Fitting a helical minibinder to a PadR family regulator

The site on this PadR family transcriptional regulator from an unclassified Rhodococcus posed a problem of mixed chemistry. A binder had to cover a helix whose glycines leave the backbone exposed, fit around a proline and several tyrosines, and accommodate charged arginines on the neighboring loop. No structure or outcome here was measured; all came from a model that predicts complexes and assesses their interfaces.

The target sequence: MAKQGRDTRGLARFGEPGLLVLLSLSGGAKHGYAITADVLEQTGLQLGPGTLYGALTKMVDLGLISPLPSDDRRRPYEITMSGREALTAQITTWSRIVDTGRTRLAPA

The starting binder: SKEKMKMMDDAVYMVLDNSGKNQEELERDLKDAFDLILKVIKKAKGKERKELIKHFKDKKKEIKKELKKFNLEELYDKYEKLVDKIEAKN

The binder's first helix lay across the target's Y53 and reached R73 and R75, while its second covered P49 and G50. Each mutant was compared with the reference, the best design up to that point.

The first swap, N18M, replaced a binder loop residue that rested against the target's Y33. The calculation disfavored it. No reliable binding pose emerged, so a preference for a small polar residue in this loop could only be suspected.

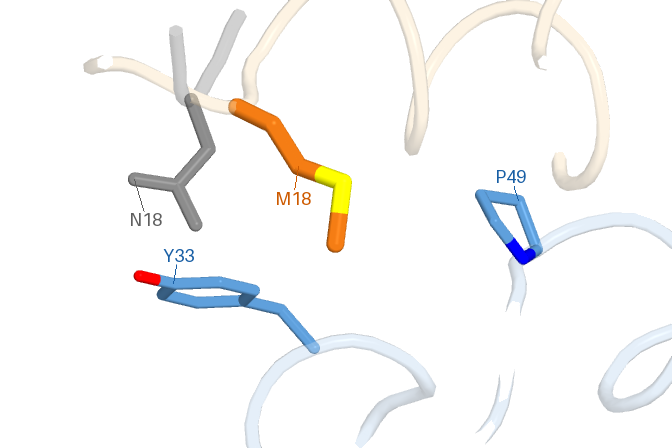
N18M near the target's Y33 and P49, with the old side chain gray, the new one orange and target residues blue. Only one of the repeated predictions is pictured each time, with dashes for its possible hydrogen bonds; a bond that most other predictions lack is treated as absent in the text.

L36K changed a second-helix leucine that lay on the target's G50 and Y53. This mutant was a poorer predicted binder. Its placement was uncertain, perhaps because a charge is costly to bury against glycine and an aromatic ring.

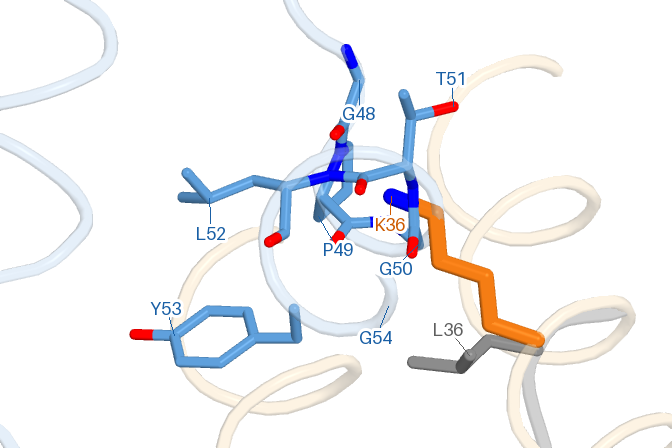
L36K, laid onto the reference pose, beside target residues G48 through G54.

D29I exchanged an aspartate touching the target's P49 for isoleucine. It came out behind in the prediction. The model could not dock it with confidence, and the contacts offered no explanation.

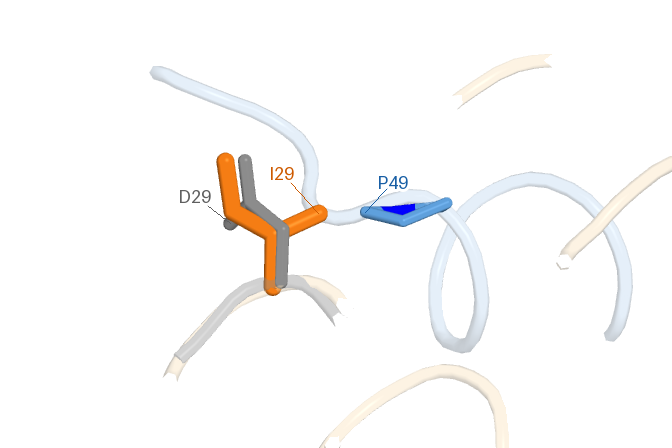
D29I, laid onto the reference pose, beside the target's P49.

In D17F, phenylalanine replaced the binder's salt-bridge partner for the target's R73. The change was computed to be unfavorable. No dependable pose remained, plausibly because a ring could not replace the charge pairing.

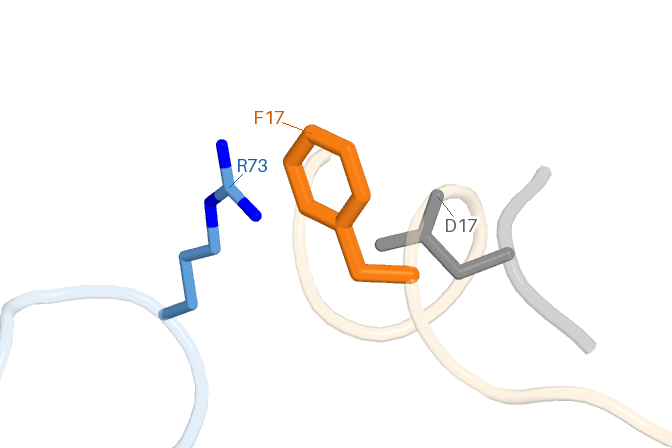
D17F beside the target's R73.

D10E added a methylene to a first-helix aspartate that leaned on the target's Y53. The calculation strongly favored this mutant, which became the reference. Glutamate still lay on Y53, but also met R75 in a salt bridge and hydrogen-bonded to Y77, suggesting that extra length brought the carboxylate within reach of both. Elsewhere, the binder's M14 gained contact with the target's G32, while the binder's D32 lost its packing on G50 and its hydrogen bond to the T51 backbone.

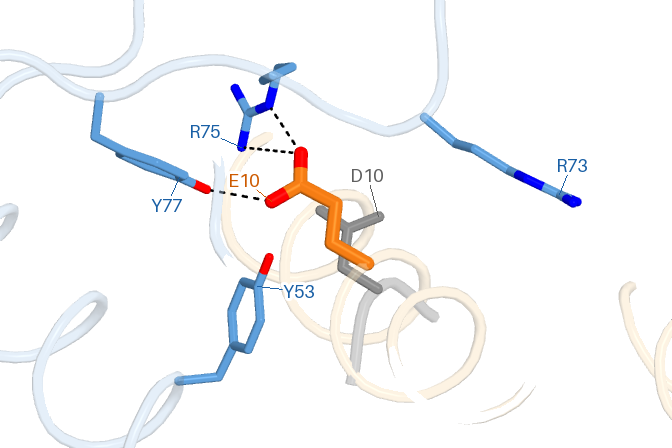
D10E among the target's Y53, R73, R75 and Y77.

M7L altered a binder methionine nestled among the target's Y53, L56, T57 and Y77. It fell behind in the prediction. Leucine kept the other contacts but missed L56, probably because its branched side chain had less reach.

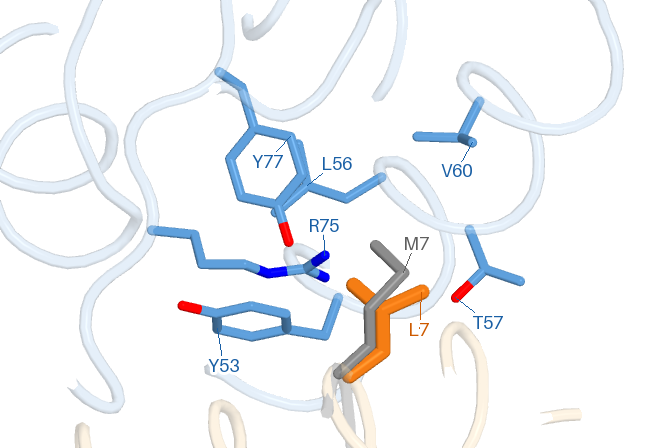
M7L among the target's Y53, L56, T57, V60, R75 and Y77.

V40E placed an acid on the binder's second helix, where valine had made no consistent contact with the target. The mutant was a better predicted binder and took over as the reference. Glutamate had no persistent partner either, although the binder's K4 now touched the target's T57 and its L36 touched G54. The benefit may have been indirect, through a small shift in how the helices sat.

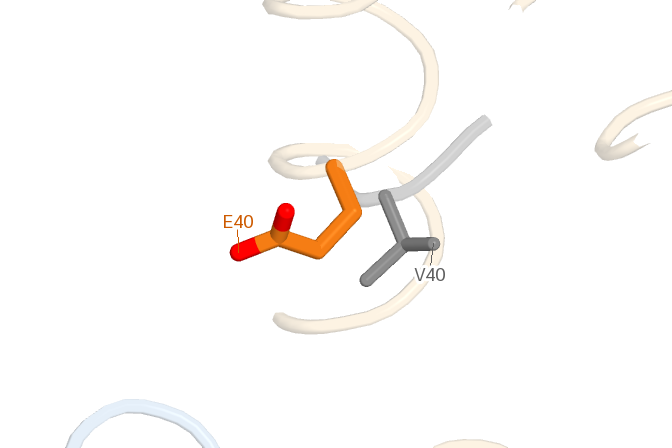
V40E, with no target residue close enough to be drawn.

M7L was then made in this background, where the methionine touched the target's V60 as well as Y53, L56, T57 and Y77. It was again disfavored by the calculation. Leucine reached neither L56 nor V60, consistent with a need for length.

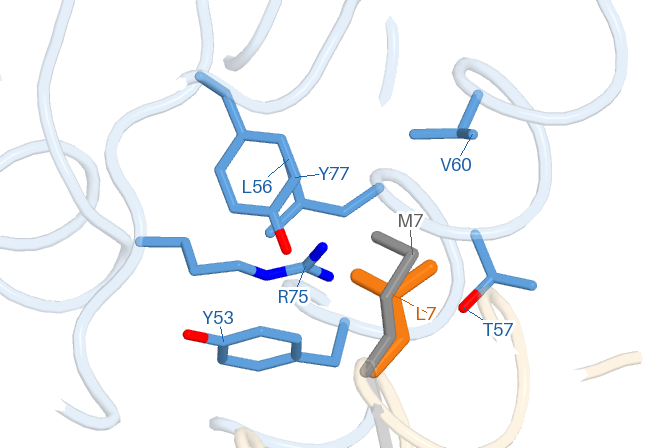
M7L in the D10E/V40E background, near the target's Y53, L56, T57, V60, R75 and Y77.

E10H substituted histidine for the glutamate that engaged the target's Y53, R75 and Y77. The result was a much poorer predicted binder. It had no trustworthy pose, likely because a mostly neutral ring could not pair with arginine as the carboxylate had.

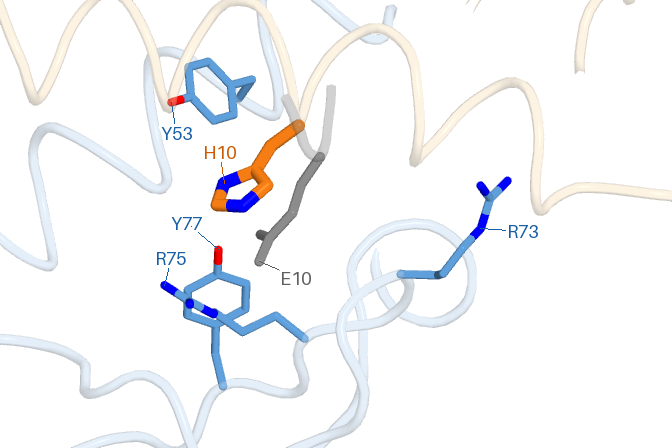
E10H near the target's Y53, R73, R75 and Y77.

D32Y replaced a binder aspartate that touched the target's P49 and hydrogen-bonded to the backbone of G50. This was computed to be highly unfavorable. The model settled on no clear arrangement. Exposed amides at the start of a helix welcome a carboxylate, and tyrosine may have been both a weaker partner and too bulky.

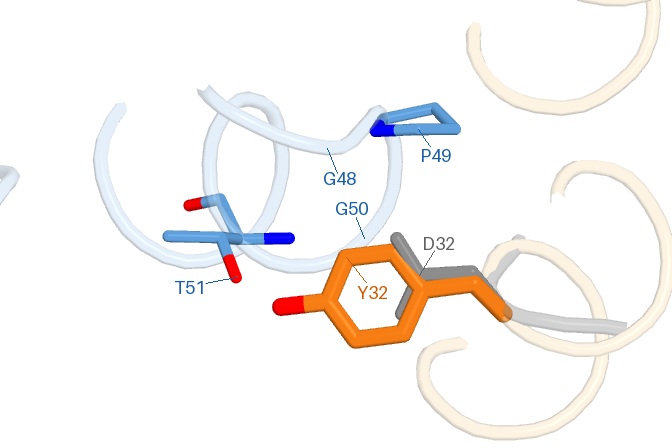
D32Y, laid onto the reference pose, beside the target's G48, P49, G50 and T51.

L36R put arginine in place of the leucine that now covered the target's G50, Y53 and G54. It came out far behind in the prediction. As with lysine, no convincing pose was found, again suggesting that this patch tolerated charge poorly.

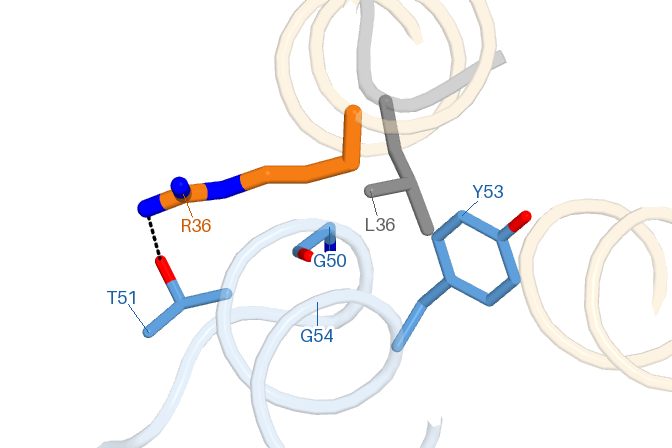
L36R near the target's G50, T51, Y53 and G54.

M14V shortened a binder side chain that lay among the target's G32, Y33, P49, L52 and Y53. The calculation strongly disfavored it. Valine touched only the tyrosines, and presumably left empty the space that methionine had filled.

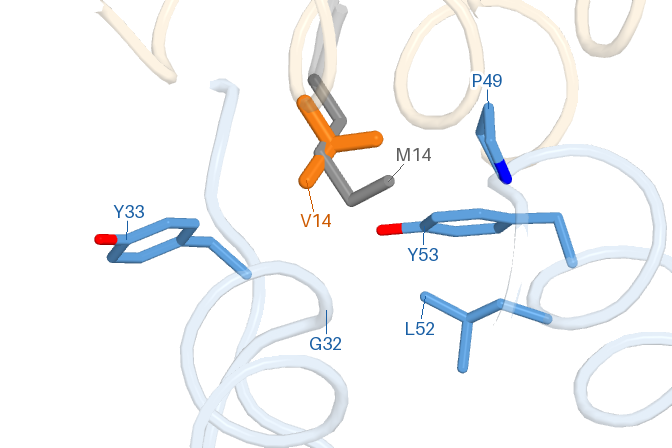
M14V among the target's G32, Y33, P49, L52 and Y53.

V15F enlarged a binder residue resting on the target's P49. This mutant was a poorer predicted binder. Phenylalanine held no lasting contact, the binder's D17 switched its salt bridge from R73 to R74, and its D32 recovered the packing on G50 and the bond to the T51 backbone. The larger ring may have nudged the binder out of its earlier fit.

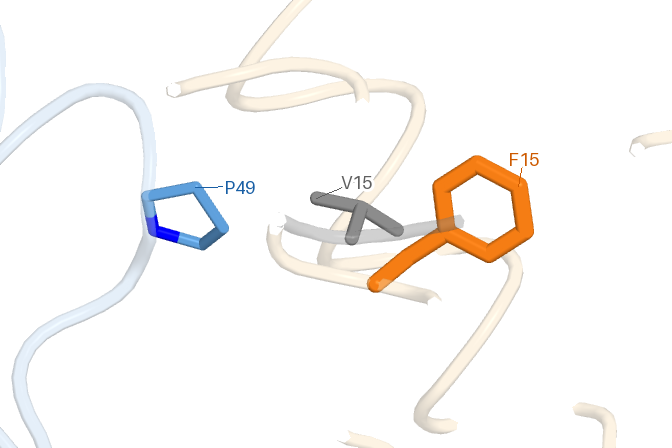
V15F beside the target's P49.

Y13I exchanged the binder tyrosine lying against the target's R73 for isoleucine. The swap was computed to be unfavorable. Isoleucine still touched R73, but the binder's L36 lost contact with G54. An aromatic face probably suited the flat, cationic end of arginine better than an aliphatic group did.

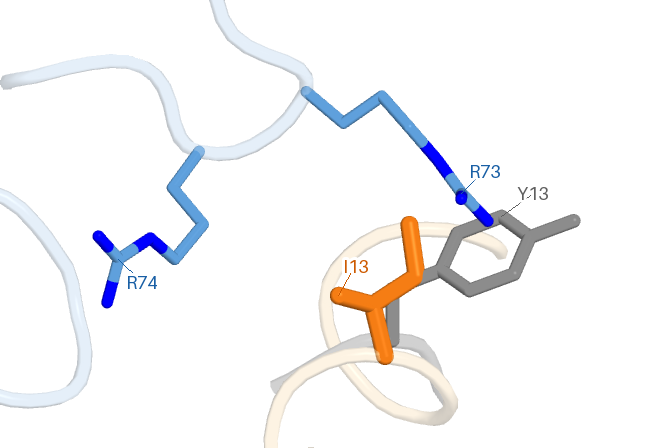
Y13I beside the target's R73 and R74.

L36D introduced a short acid where leucine spanned the target's G50, Y53 and G54. It came out behind in the prediction. Aspartate touched only G50, so it seemed to give up coverage while bringing charge to a largely nonpolar patch.

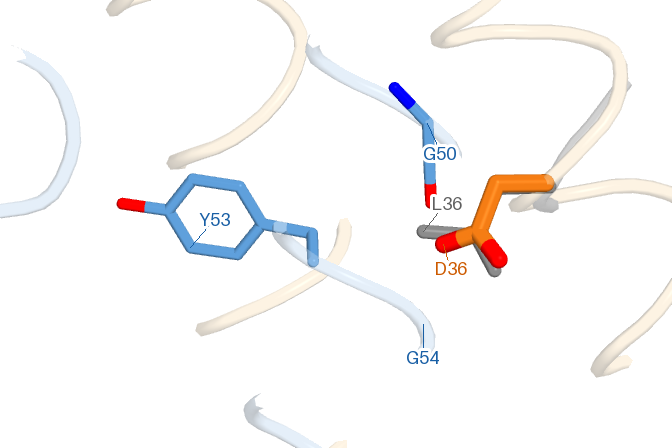
L36D near the target's G50, Y53 and G54.

L36Y set an aromatic ring in place of the same leucine on the target's G50, Y53 and G54. Favored by the calculation, it became the reference. Tyrosine preserved those contacts and added a hydrogen bond to T57, although the binder's K4 no longer touched that threonine. A flat ring can lie close against glycines, which likely let tyrosine cover the patch without burying a charge while its hydroxyl found a partner.

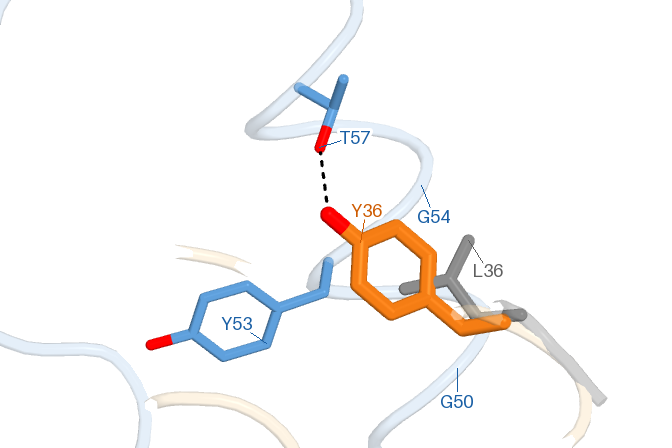
L36Y near the target's G50, Y53, G54 and T57.

E10D shortened the binder glutamate, which by now hydrogen-bonded to the target's Y53 and Y77 and formed a salt bridge with R75. The mutant was a far poorer predicted binder. Aspartate merely rested on Y53. Since the charge was unchanged, the loss pointed to reach.

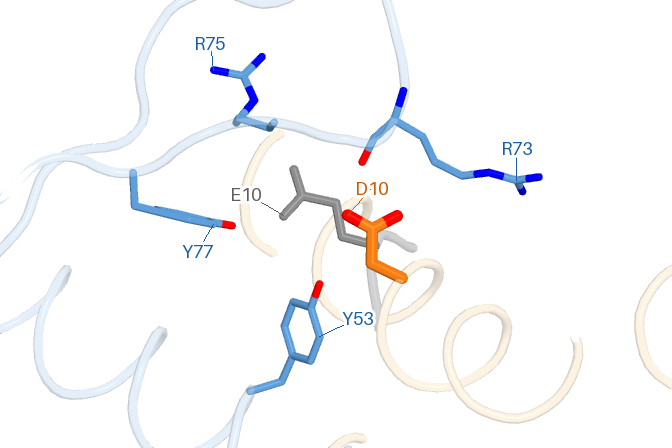
E10D near the target's Y53, R73, R75 and Y77.

The best design overall was D10E/L36Y/V40E, a far better predicted binder than the start, with a confidently modelled interface. In that complex the binder's E40 did touch the target's T57.

Its sequence: SKEKMKMMDEAVYMVLDNSGKNQEELERDLKDAFDYILKEIKKAKGKERKELIKHFKDKKKEIKKELKKFNLEELYDKYEKLVDKIEAKN

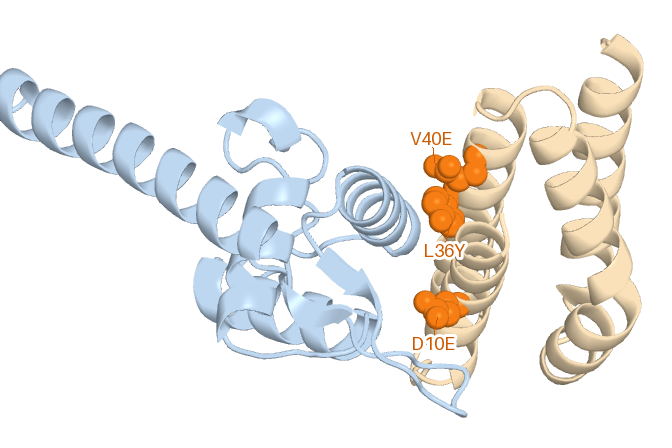
The final complex, with the target pale blue, the binder pale orange and the side chains that differ from the start as orange spheres.

For this target, the predictions favored a binder that surrounded Y53 with side chains of sufficient reach. Binder position 10 called for glutamate, long enough to join R75 and Y77, while methionines at 7 and 14 filled the spaces toward the target's L56 and L52. At binder position 36 they favored tyrosine, lying over G50 and G54 and bonding to T57. Around this core, the preferred binder residues were D17 and Y13 at the target's R73, D32 at the G50 backbone, and a compact V15 on P49. N18, D29 and E40 were also preferred, for less evident reasons. The calculations argued against charge of either sign at binder position 36, shorter side chains at 7, 10 and 14, and bulky rings in place of the valine at 15 or the acids at 17 and 32.